# Mutations in a minibinder against a clostridial PIN domain-containing protein

The binder covers a largely helical surface of its target, a PIN domain-containing protein from Clostridia. This surface combines a cluster of mostly basic side chains with a stretch of aliphatic and aromatic ones. All structures and binding outcomes here are computed predictions, and none has been measured in an assay.

Target sequence: MPVRLNVCSMNKKPKVFLDACCWIAAAISPDGGSAKILKLAKAGYIQIVVTKEILIEAHRNIKEDKKNGKKALTRFYCELQTTKIITVDEPTNEEKDCWRSLVAEKDCHVLAGAYKANADFLVSLDKKHILTEKVKKEFPIPVMDTKEFLTEILSNF

Starting binder, 80 residues: KITWEELAEDYDEMVSEFGEQFGLSSEMKEELNQISEAIKAKDKEKAIKLAKEAKEKYNNVFFLYIFLSELLREVEKIEQ

Here is the predicted structure of the unmutated complex.
């Protein structure tokens, strides 16, 4: 019988705000790190939180990928149906404006969404815009890629 | 840039996938078919109206919400 003694040391399961690029990666690569994060959520170890804007962005990018599009899109819809997700209200323009010093305006919704969700982690694969030293240093929520997150979550359980 | 014919084909194909993979109630199927018919008729105003109504009705069925949100964006971009 599996034992989950170290999980009991946490008061509640971690809330993970998953960036659109992670949803895209999970749809394209079912054995990759992003897909593993969704499996953790299905197994009840973490709670995925997102805005609808994140999911719409992911959908749009998957649909436009002609090489992987239909298979990946079907998988994306399957993940939405089978993964327990909590959506949060879209951040207001004022809430997004708080983050203009850290990221370009088009990316503010990611940071504002994670902040509004009271996420414990923001997970992304966007090295150019989200996973920058400035964001990692100054954003009040830990920001990491999928590999870093998987390593971190195993260390804390 | 998508044409009306391409949009209708993509729409019908995806609705068929939803039926096979998830199952759709008779009511859902009829409502989605009415949207398909509006697209085939190139009736932009009717397609938008029906898609918005379905999106609001099924706002807690995430795959439909996301699918219809993208449909609305595509229809609104088509001239006329």
């Amino acid at each position: 019988m599996p034992v989950r003694l170290n999980v009991c040391s946490m008061n509640k399961k971690p809330k993970v705000f998953l960036d659109a690029c992670c949803w895209i990666a999970a749809a394209i690569s079912p054995d990759g790190g992003s897909a593993k994060i969704l499996k953790l959520a299905k197994a009840g170890y973490i709670q995925i939180v997102v805005t609808k804007e994140i999911l719409i962005e992911a959908h749009r990018n998957i649909k436009e990928d002609k090489k992987n599009g239909k298979k990946a899109l079907t998988r994306f819809y399957c993940e939405l149906q089978t993964t327990k997700i909590i959506t949060v209200d879209e951040p207001t323009n004022e809430e997004k404006d708080c983050w203009r010093s850290l990221v370009a305006e088009k990316d503010c919704h990611v940071l504002a969404g994670a902040y509004k969700a009271n996420a414990d982690f923001l997970v992304s694969l966007d090295k150019k815009h989200i996973l920058t030293e400035k964001v990692k240093k100054e954003f009040p929520i830990p920001v990491m890629d999928t590999k870093e997150f998987l390593t971190e979550i195993l260390s804390n359980f | 840039k998508i044409t009306w014919e391409e949009l209708a084909e993509d729409y019908d194909e995806m609705v068929s996938e939803f039926g096979e993979q998830f199952g759709l109630s008779s009511e859902m199927k009829e409502e989605l078919n009415q949207i398909s018919e509006a697209i085939k008729a190139k009736d932009k105003e009717k397609a938008i109206k029906l898609a918005k109504e379905a999106k609001e009705k099924y706002n807690n069925v995430f795959f439909l919400y996301i699918f219809l949100s993208e449909l609305l964006r595509e229809v609104e971009k088509i001239e006329q």

Initially, binder helix 1 lies against target Lys70 and Tyr77, and reaches Cys78 and Gln81. Binder helix 4 also meets Tyr77, and covers the target from Lys52 to Glu64 as well as Thr87. Each design is made from, and compared with, the best sequence so far, called the incumbent.

## Design 1: E70K

Following E70K, the binder is predicted to bind less tightly. Binder Glu70, on helix 4, rests against target His59 and forms a salt bridge with target Arg60. The lysine variant cannot be placed confidently on the target, so its contacts are unknown. A positive charge facing this basic patch plausibly replaces attraction with repulsion. The starting sequence remains the incumbent.

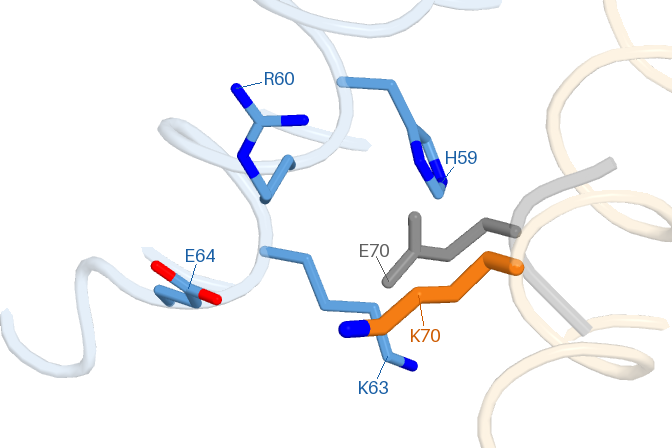
E70K near target His59, Arg60, Lys63 and Glu64, with the old side chain in gray, the new one in orange and target residues in blue. Only one of the repeated predictions is pictured each time, with dashes for its possible hydrogen bonds; some don't hold up in repeat predictions, and the text doesn't count them.

## Design 2: E13L

Per the model, E13L probably leaves recognition of the target intact. Binder Glu13, on helix 1, both touches target Lys70 and pairs with its charge. Leucine keeps only the packing, but binder Asp10 takes up a salt bridge to the same lysine, which may compensate. The mutation is not retained.

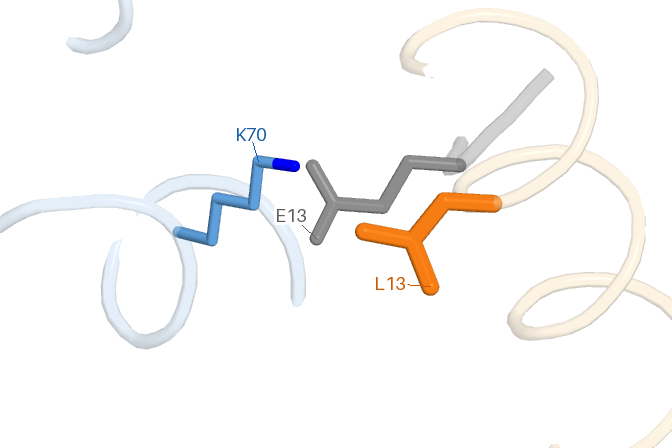
E13L beside target Lys70.

## Design 3: F62L

With F62L, predicted binding improves greatly relative to the incumbent. Binder Phe62, on helix 4, contacts only target Thr87, whereas leucine reaches Lys52, Leu55 and Ile85 as well. Binder Ile66 also gains contact with target Leu80. The smaller, branched side chain appears to settle into this largely nonpolar site better than a flat ring does. This design becomes the incumbent.

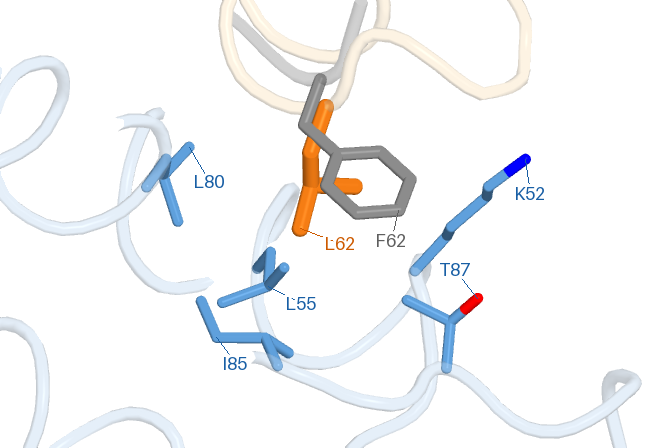
F62L among target Lys52, Leu55, Leu80, Ile85 and Thr87.

## Design 4: E17I

Modelling E17I suggests unchanged binding. Binder Glu17, on helix 1, only grazes target Thr74, and isoleucine does the same. Binder Phe63 loses contact with target Tyr77 at no evident cost. Position 17 seems too peripheral for its chemistry to matter much, and the incumbent stands.

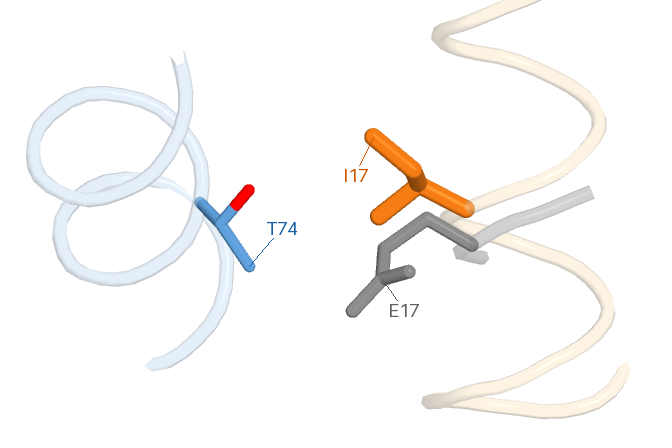
E17I near target Thr74.

## Design 5: E70D

The sequence containing E70D is predicted to bind more tightly. In the incumbent, binder Glu70 lies against target His59 and Lys63 and forms a salt bridge with Arg60. Aspartate preserves the packing but pairs with Lys63 instead. It keeps the negative charge that E70K reverses, and its shorter reach may position that charge better within the basic patch. E70D is carried forward.

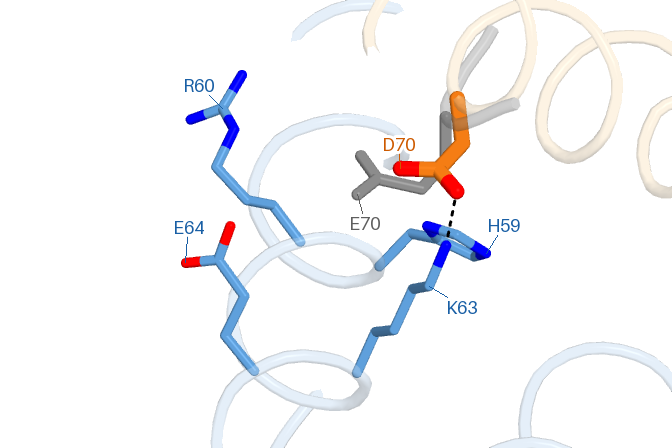
E70D with target His59, Arg60, Lys63 and Glu64.

## Design 6: D10F, Q21I and Y65Q

When D10F, Q21I and Y65Q are combined, predicted binding improves. On binder helix 1, Asp10 has no stable contact, while phenylalanine lies against target Lys63 and Leu73. Binder Gln21 merely brushes target Thr74, while isoleucine meets Tyr77, Cys78 and Gln81. On helix 4, glutamine keeps the contact that binder Tyr65 makes with target Lys52.

Elsewhere, binder Met14 gains target Leu73, binder Ser69 forms a backbone hydrogen bond with target Arg60, and binder Asp70 hydrogen-bonds to target His59. Binder Phe22 loses target Cys78, and target Lys52 loses both its packing with binder Leu62 and a backbone hydrogen bond with binder Asn59. Broader nonpolar coverage by helix 1 is a plausible source of the gain, but no single mutation can be credited. All three enter the incumbent.

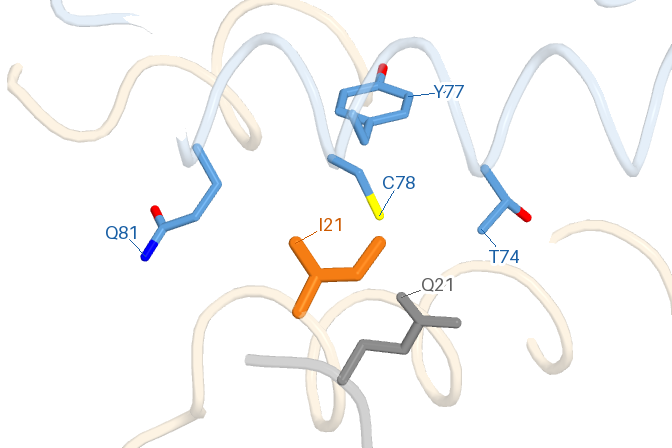
Q21I with target Thr74, Tyr77, Cys78 and Gln81.

## Design 7: E13D, M14T and R73Y

Following E13D, M14T and R73Y together, the binder is expected to bind less tightly. Binder Asp13 lacks the glutamate's salt bridge to target Lys70. Binder Thr14 keeps target Tyr77 but loses the methionine's contact with Leu73. On helix 4, binder Tyr73 rests on target Arg60 as the arginine does, without the like charge.

Binder Ile21 also loses target Tyr77 and Gln81, and binder Gln65 loses target Lys52. New contacts from binder Glu17 to target Thr74 and from binder Phe22 to target Cys78 apparently do not compensate. This design alone cannot apportion the loss among its mutations, and it is set aside.

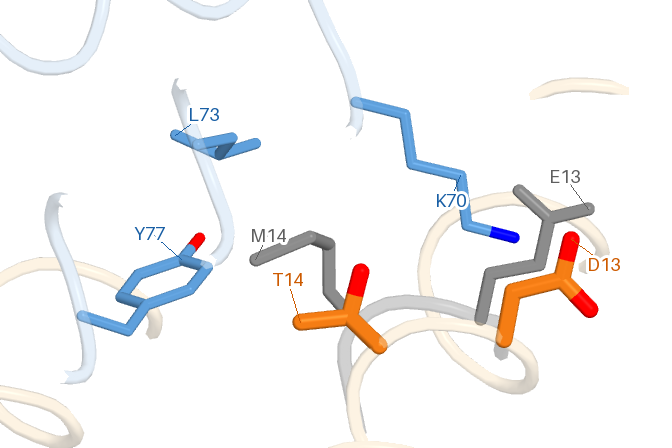
M14T and E13D with target Lys70, Leu73 and Tyr77.

## Design 8: F18I

Per the model, F18I probably impairs recognition severely. Binder Phe18, on helix 1, lies against target Tyr77, and isoleucine still touches it. The surroundings change, however: binder Ile21 moves from target Tyr77 and Gln81 to Thr74, and binder Gln65 leaves target Lys52. Binder Phe22 and Phe63 gain target Cys78 and Leu80, respectively. In this sequence, the loss may reflect altered seating of helix 1 more than the contact at position 18 itself. The incumbent keeps Phe18.

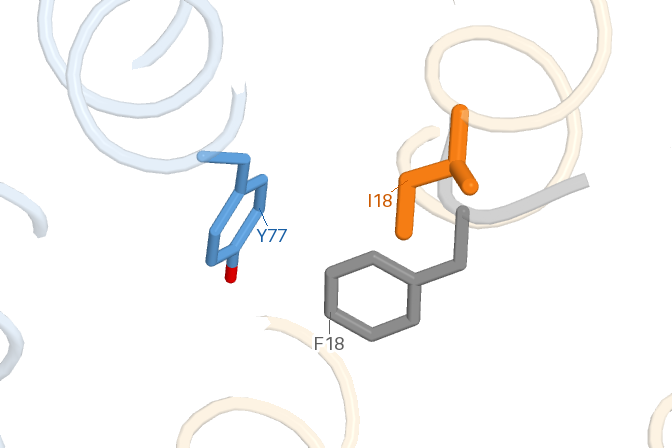
F18I against target Tyr77.

## Design 9: F63H

With F63H, predicted binding persists unchanged relative to the incumbent. Binder Phe63, on helix 4, contacts target Tyr77, and histidine preserves that contact. A smaller, more polar ring seems sufficient here, though it offers no advantage. The mutation is not adopted.

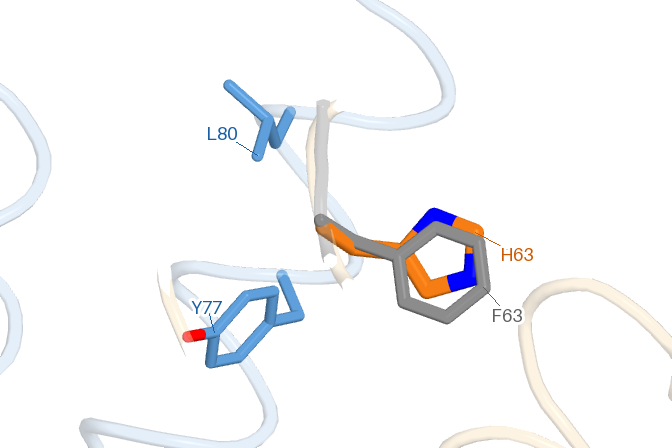
F63H near target Tyr77 and Leu80.

## Design 10: M14T

Modelling M14T alone suggests much poorer binding. Binder Met14 spans target Leu73 and Tyr77, whereas the short, polar threonine reaches only Tyr77. Binder Glu13 loses its salt bridge to target Lys70, and binder Ile21 again loses target Tyr77 and Gln81. Binder Glu17, Phe22 and Phe63 gain contacts with target Thr74, Cys78 and Leu80, respectively, without rescuing the design.

The long nonpolar side chain probably helps hold helix 1 in place, and its removal could account for the decline in design 7. The incumbent is unchanged.

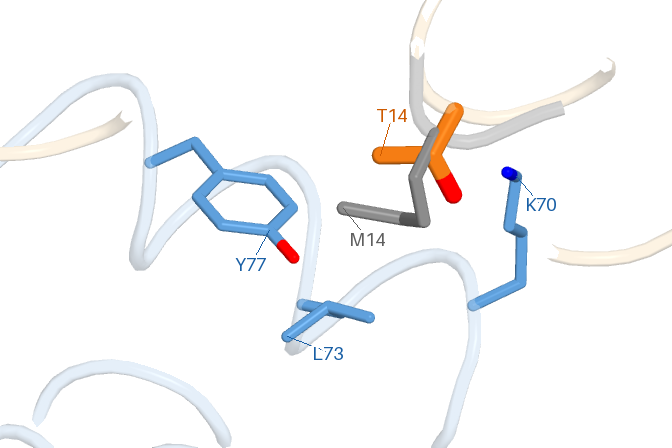
M14T with target Lys70, Leu73 and Tyr77.

## Design 11: K1G, E13D and K55R

The sequence containing K1G, E13D and K55R is predicted to bind about as tightly as the incumbent. Binder position 1, in the terminal loop, and position 55, on helix 3, have no lasting target contact before or after mutation. Binder Asp13 keeps the salt bridge to target Lys70 and also packs against it, so the shorter acid can reach this partner. None of these mutations is retained.

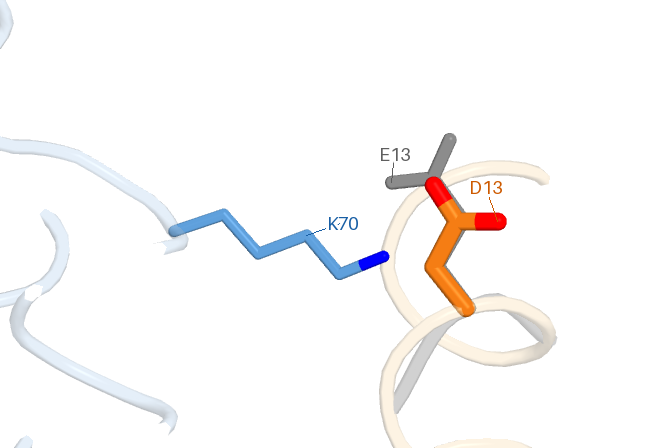
E13D beside target Lys70.

## Design 12: K1G

With K1G alone, predicted binding is unaffected. Neither lysine nor glycine at the binder's N-terminus engages the target, consistent with a chain end that contributes little to the interface. The incumbent stands.

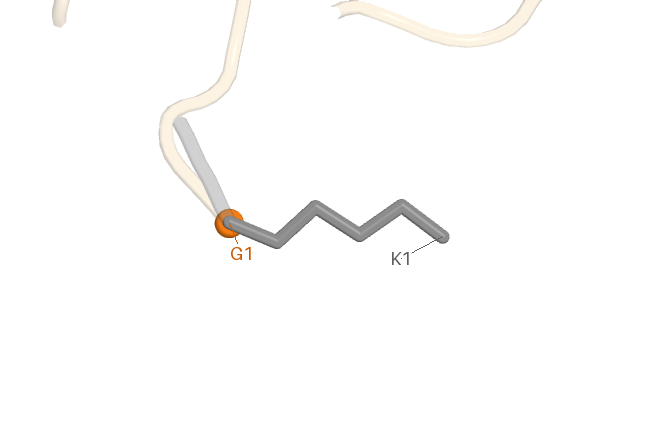
K1G, with no target residue close enough to be drawn.

## Design 13: S36R

Following S36R, the binder is predicted to bind far less tightly. Position 36, on binder helix 2, makes no stable target contact as serine or arginine. Nevertheless, binder Ile21 loses target Tyr77, and binder Ser69 loses its backbone hydrogen bond with target Arg60. Direct contacts do not explain the result, although a bulky, charged residue might disturb the arrangement of the binder's own helices. Ser36 is kept.

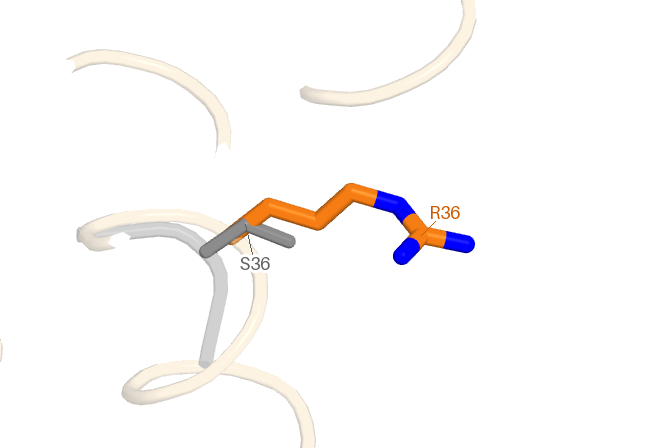
S36R, with no target residue near enough to be shown.

## Design 14: E13D

Per the model, E13D by itself probably preserves recognition. As in design 11, binder Asp13 maintains the salt bridge to target Lys70 and adds packing against it. The missing bridge in design 7 is therefore unlikely to be due to aspartate's length alone. The incumbent retains Glu13.

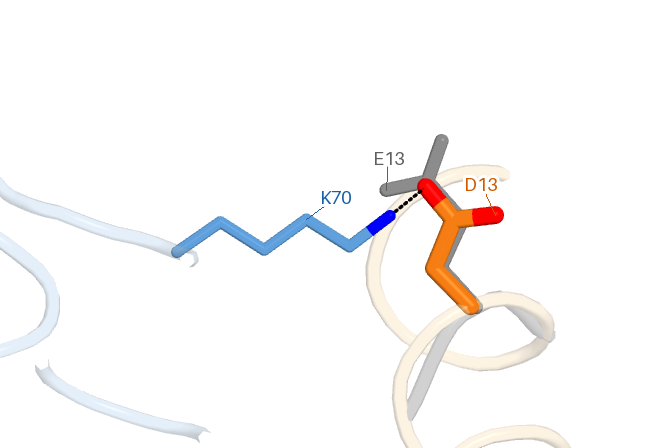
E13D with target Lys70.

## Design 15: E17I

With E17I made in the current incumbent, predicted binding stays about the same. Binder Ile17 now packs against target Thr74, which the glutamate scarcely reaches. The added contact brings no evident benefit, again suggesting a peripheral position. The mutation is not carried forward.

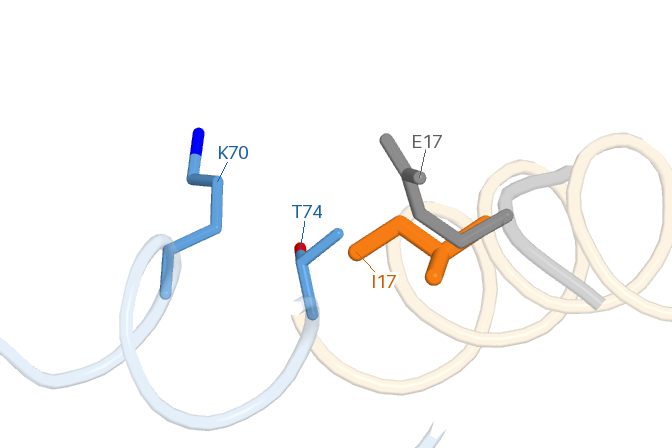
E17I near target Lys70 and Thr74.

## Design 16: F18K

Modelling F18K suggests much weaker binding. Binder Lys18 gives up the phenylalanine's contact with target Tyr77, and instead touches and hydrogen-bonds to Thr74. Binder Met14 loses target Leu73, and binder Ile21 loses target Tyr77 and Gln81. Binder Phe22 gains target Thr74 and Cys78, and binder Ile66 gains target Leu80. A charged side chain appears ill-suited to the nonpolar cluster around Tyr77, and the new hydrogen bond does not seem to offset the disruption. The design is set aside.

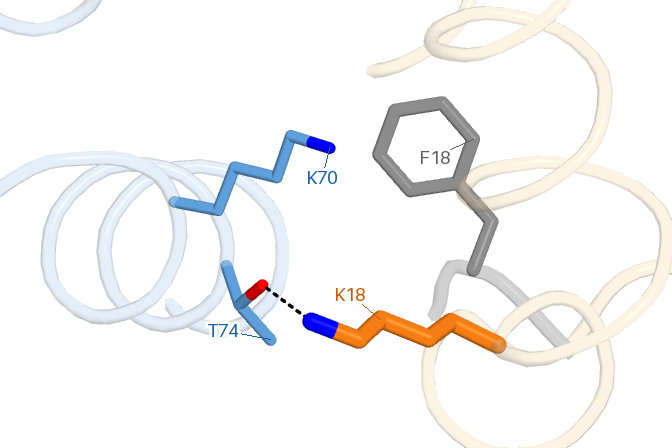
F18K near target Lys70 and Thr74, with the old binder laid onto the new pose.

## Design 17: R73Y

The sequence containing R73Y alone is predicted to bind with essentially unchanged tightness. Binder Arg73 lies against target Arg60 despite their like charges. Tyrosine keeps the contact and removes the charge, while binder Glu13 gains packing against target Lys70. Any repulsion between the arginines thus seems to cost little. The incumbent stands.

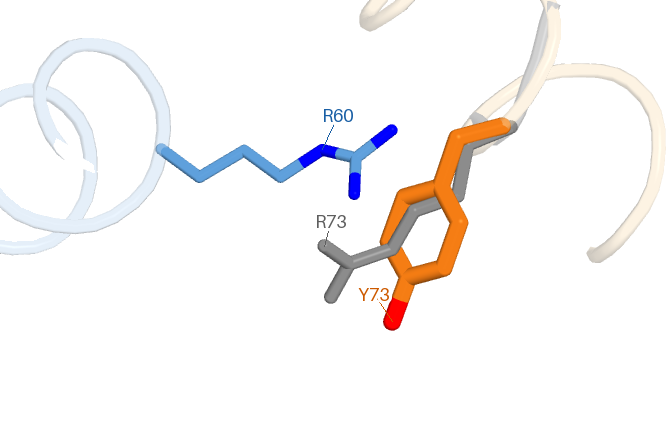
R73Y against target Arg60.

## Design 18: I2L, F18I and R73Y

When I2L, F18I and R73Y are combined, predicted binding is essentially unaffected. Binder position 2, in the terminal loop, has no stable target contact with either side chain. Binder Ile18 keeps target Tyr77, and binder Tyr73 keeps target Arg60 without the like charge. Binder Glu13 and Asp70 gain packing against target Lys70 and Lys63, respectively, while binder Ser69 loses its backbone hydrogen bond with target Arg60.

Unlike in design 8, binder Ile21 holds its contacts. The cost of F18I therefore appears to depend on context, although the contacts do not show how the accompanying mutations offset it. The incumbent is retained.

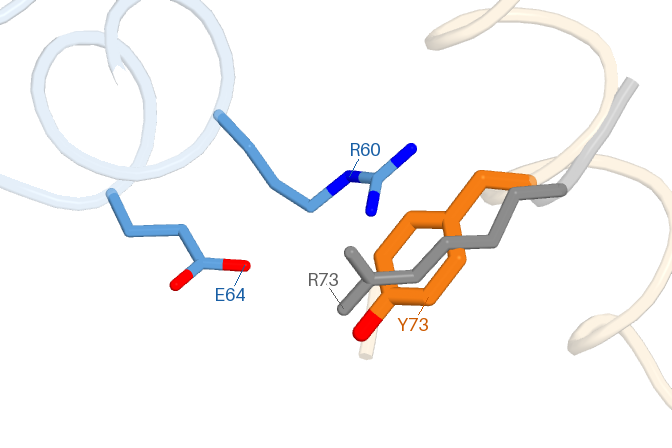
R73Y near target Arg60 and Glu64.

## Final design

The best overall is design 6, which carries D10F, Q21I, F62L, Y65Q and E70D. It is predicted to bind far better than the starting sequence, and its interface is modelled with confidence.

Final binder: KITWEELAEFYDEMVSEFGEIFGLSSEMKEELNQISEAIKAKDKEKAIKLAKEAKEKYNNVLFLQIFLSDLLREVEKIEQ

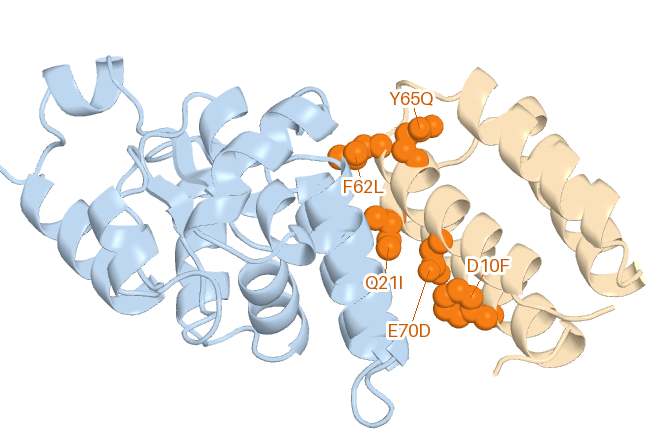
The final complex, with the target in pale blue, the binder in pale orange and side chains that differ from the start as orange spheres.

## What the target wants from a binder

The predictions favor a nonpolar cluster around target Leu73 and Tyr77, supplied by binder Phe10, Met14, Phe18, Ile21 and Phe22, with Phe63 and Ile66 joining from helix 4. Position 14 does best with the long methionine, and phenylalanine is the most dependable residue tried at position 18. Phe10 and Ile21 are supported only as part of a group with Gln65. Every large predicted loss coincides with binder Ile21 leaving target Tyr77, which suggests that the seating of helix 1 matters.

On helix 4, the predictions favor leucine over phenylalanine at position 62, against target Leu55, Ile85 and Thr87. They also favor an acid at position 70, preferably aspartate, which in the final model hydrogen-bonds to target His59 and pairs with both Arg60 and Lys63.

Binder positions 1, 13, 17, 63 and 73 tolerate the substitutions tried singly, without predicted gain. The predictions argue against lysine at binder positions 18 and 70, threonine at 14 and arginine at 36, the last showing that a residue outside the interface is not necessarily free to change.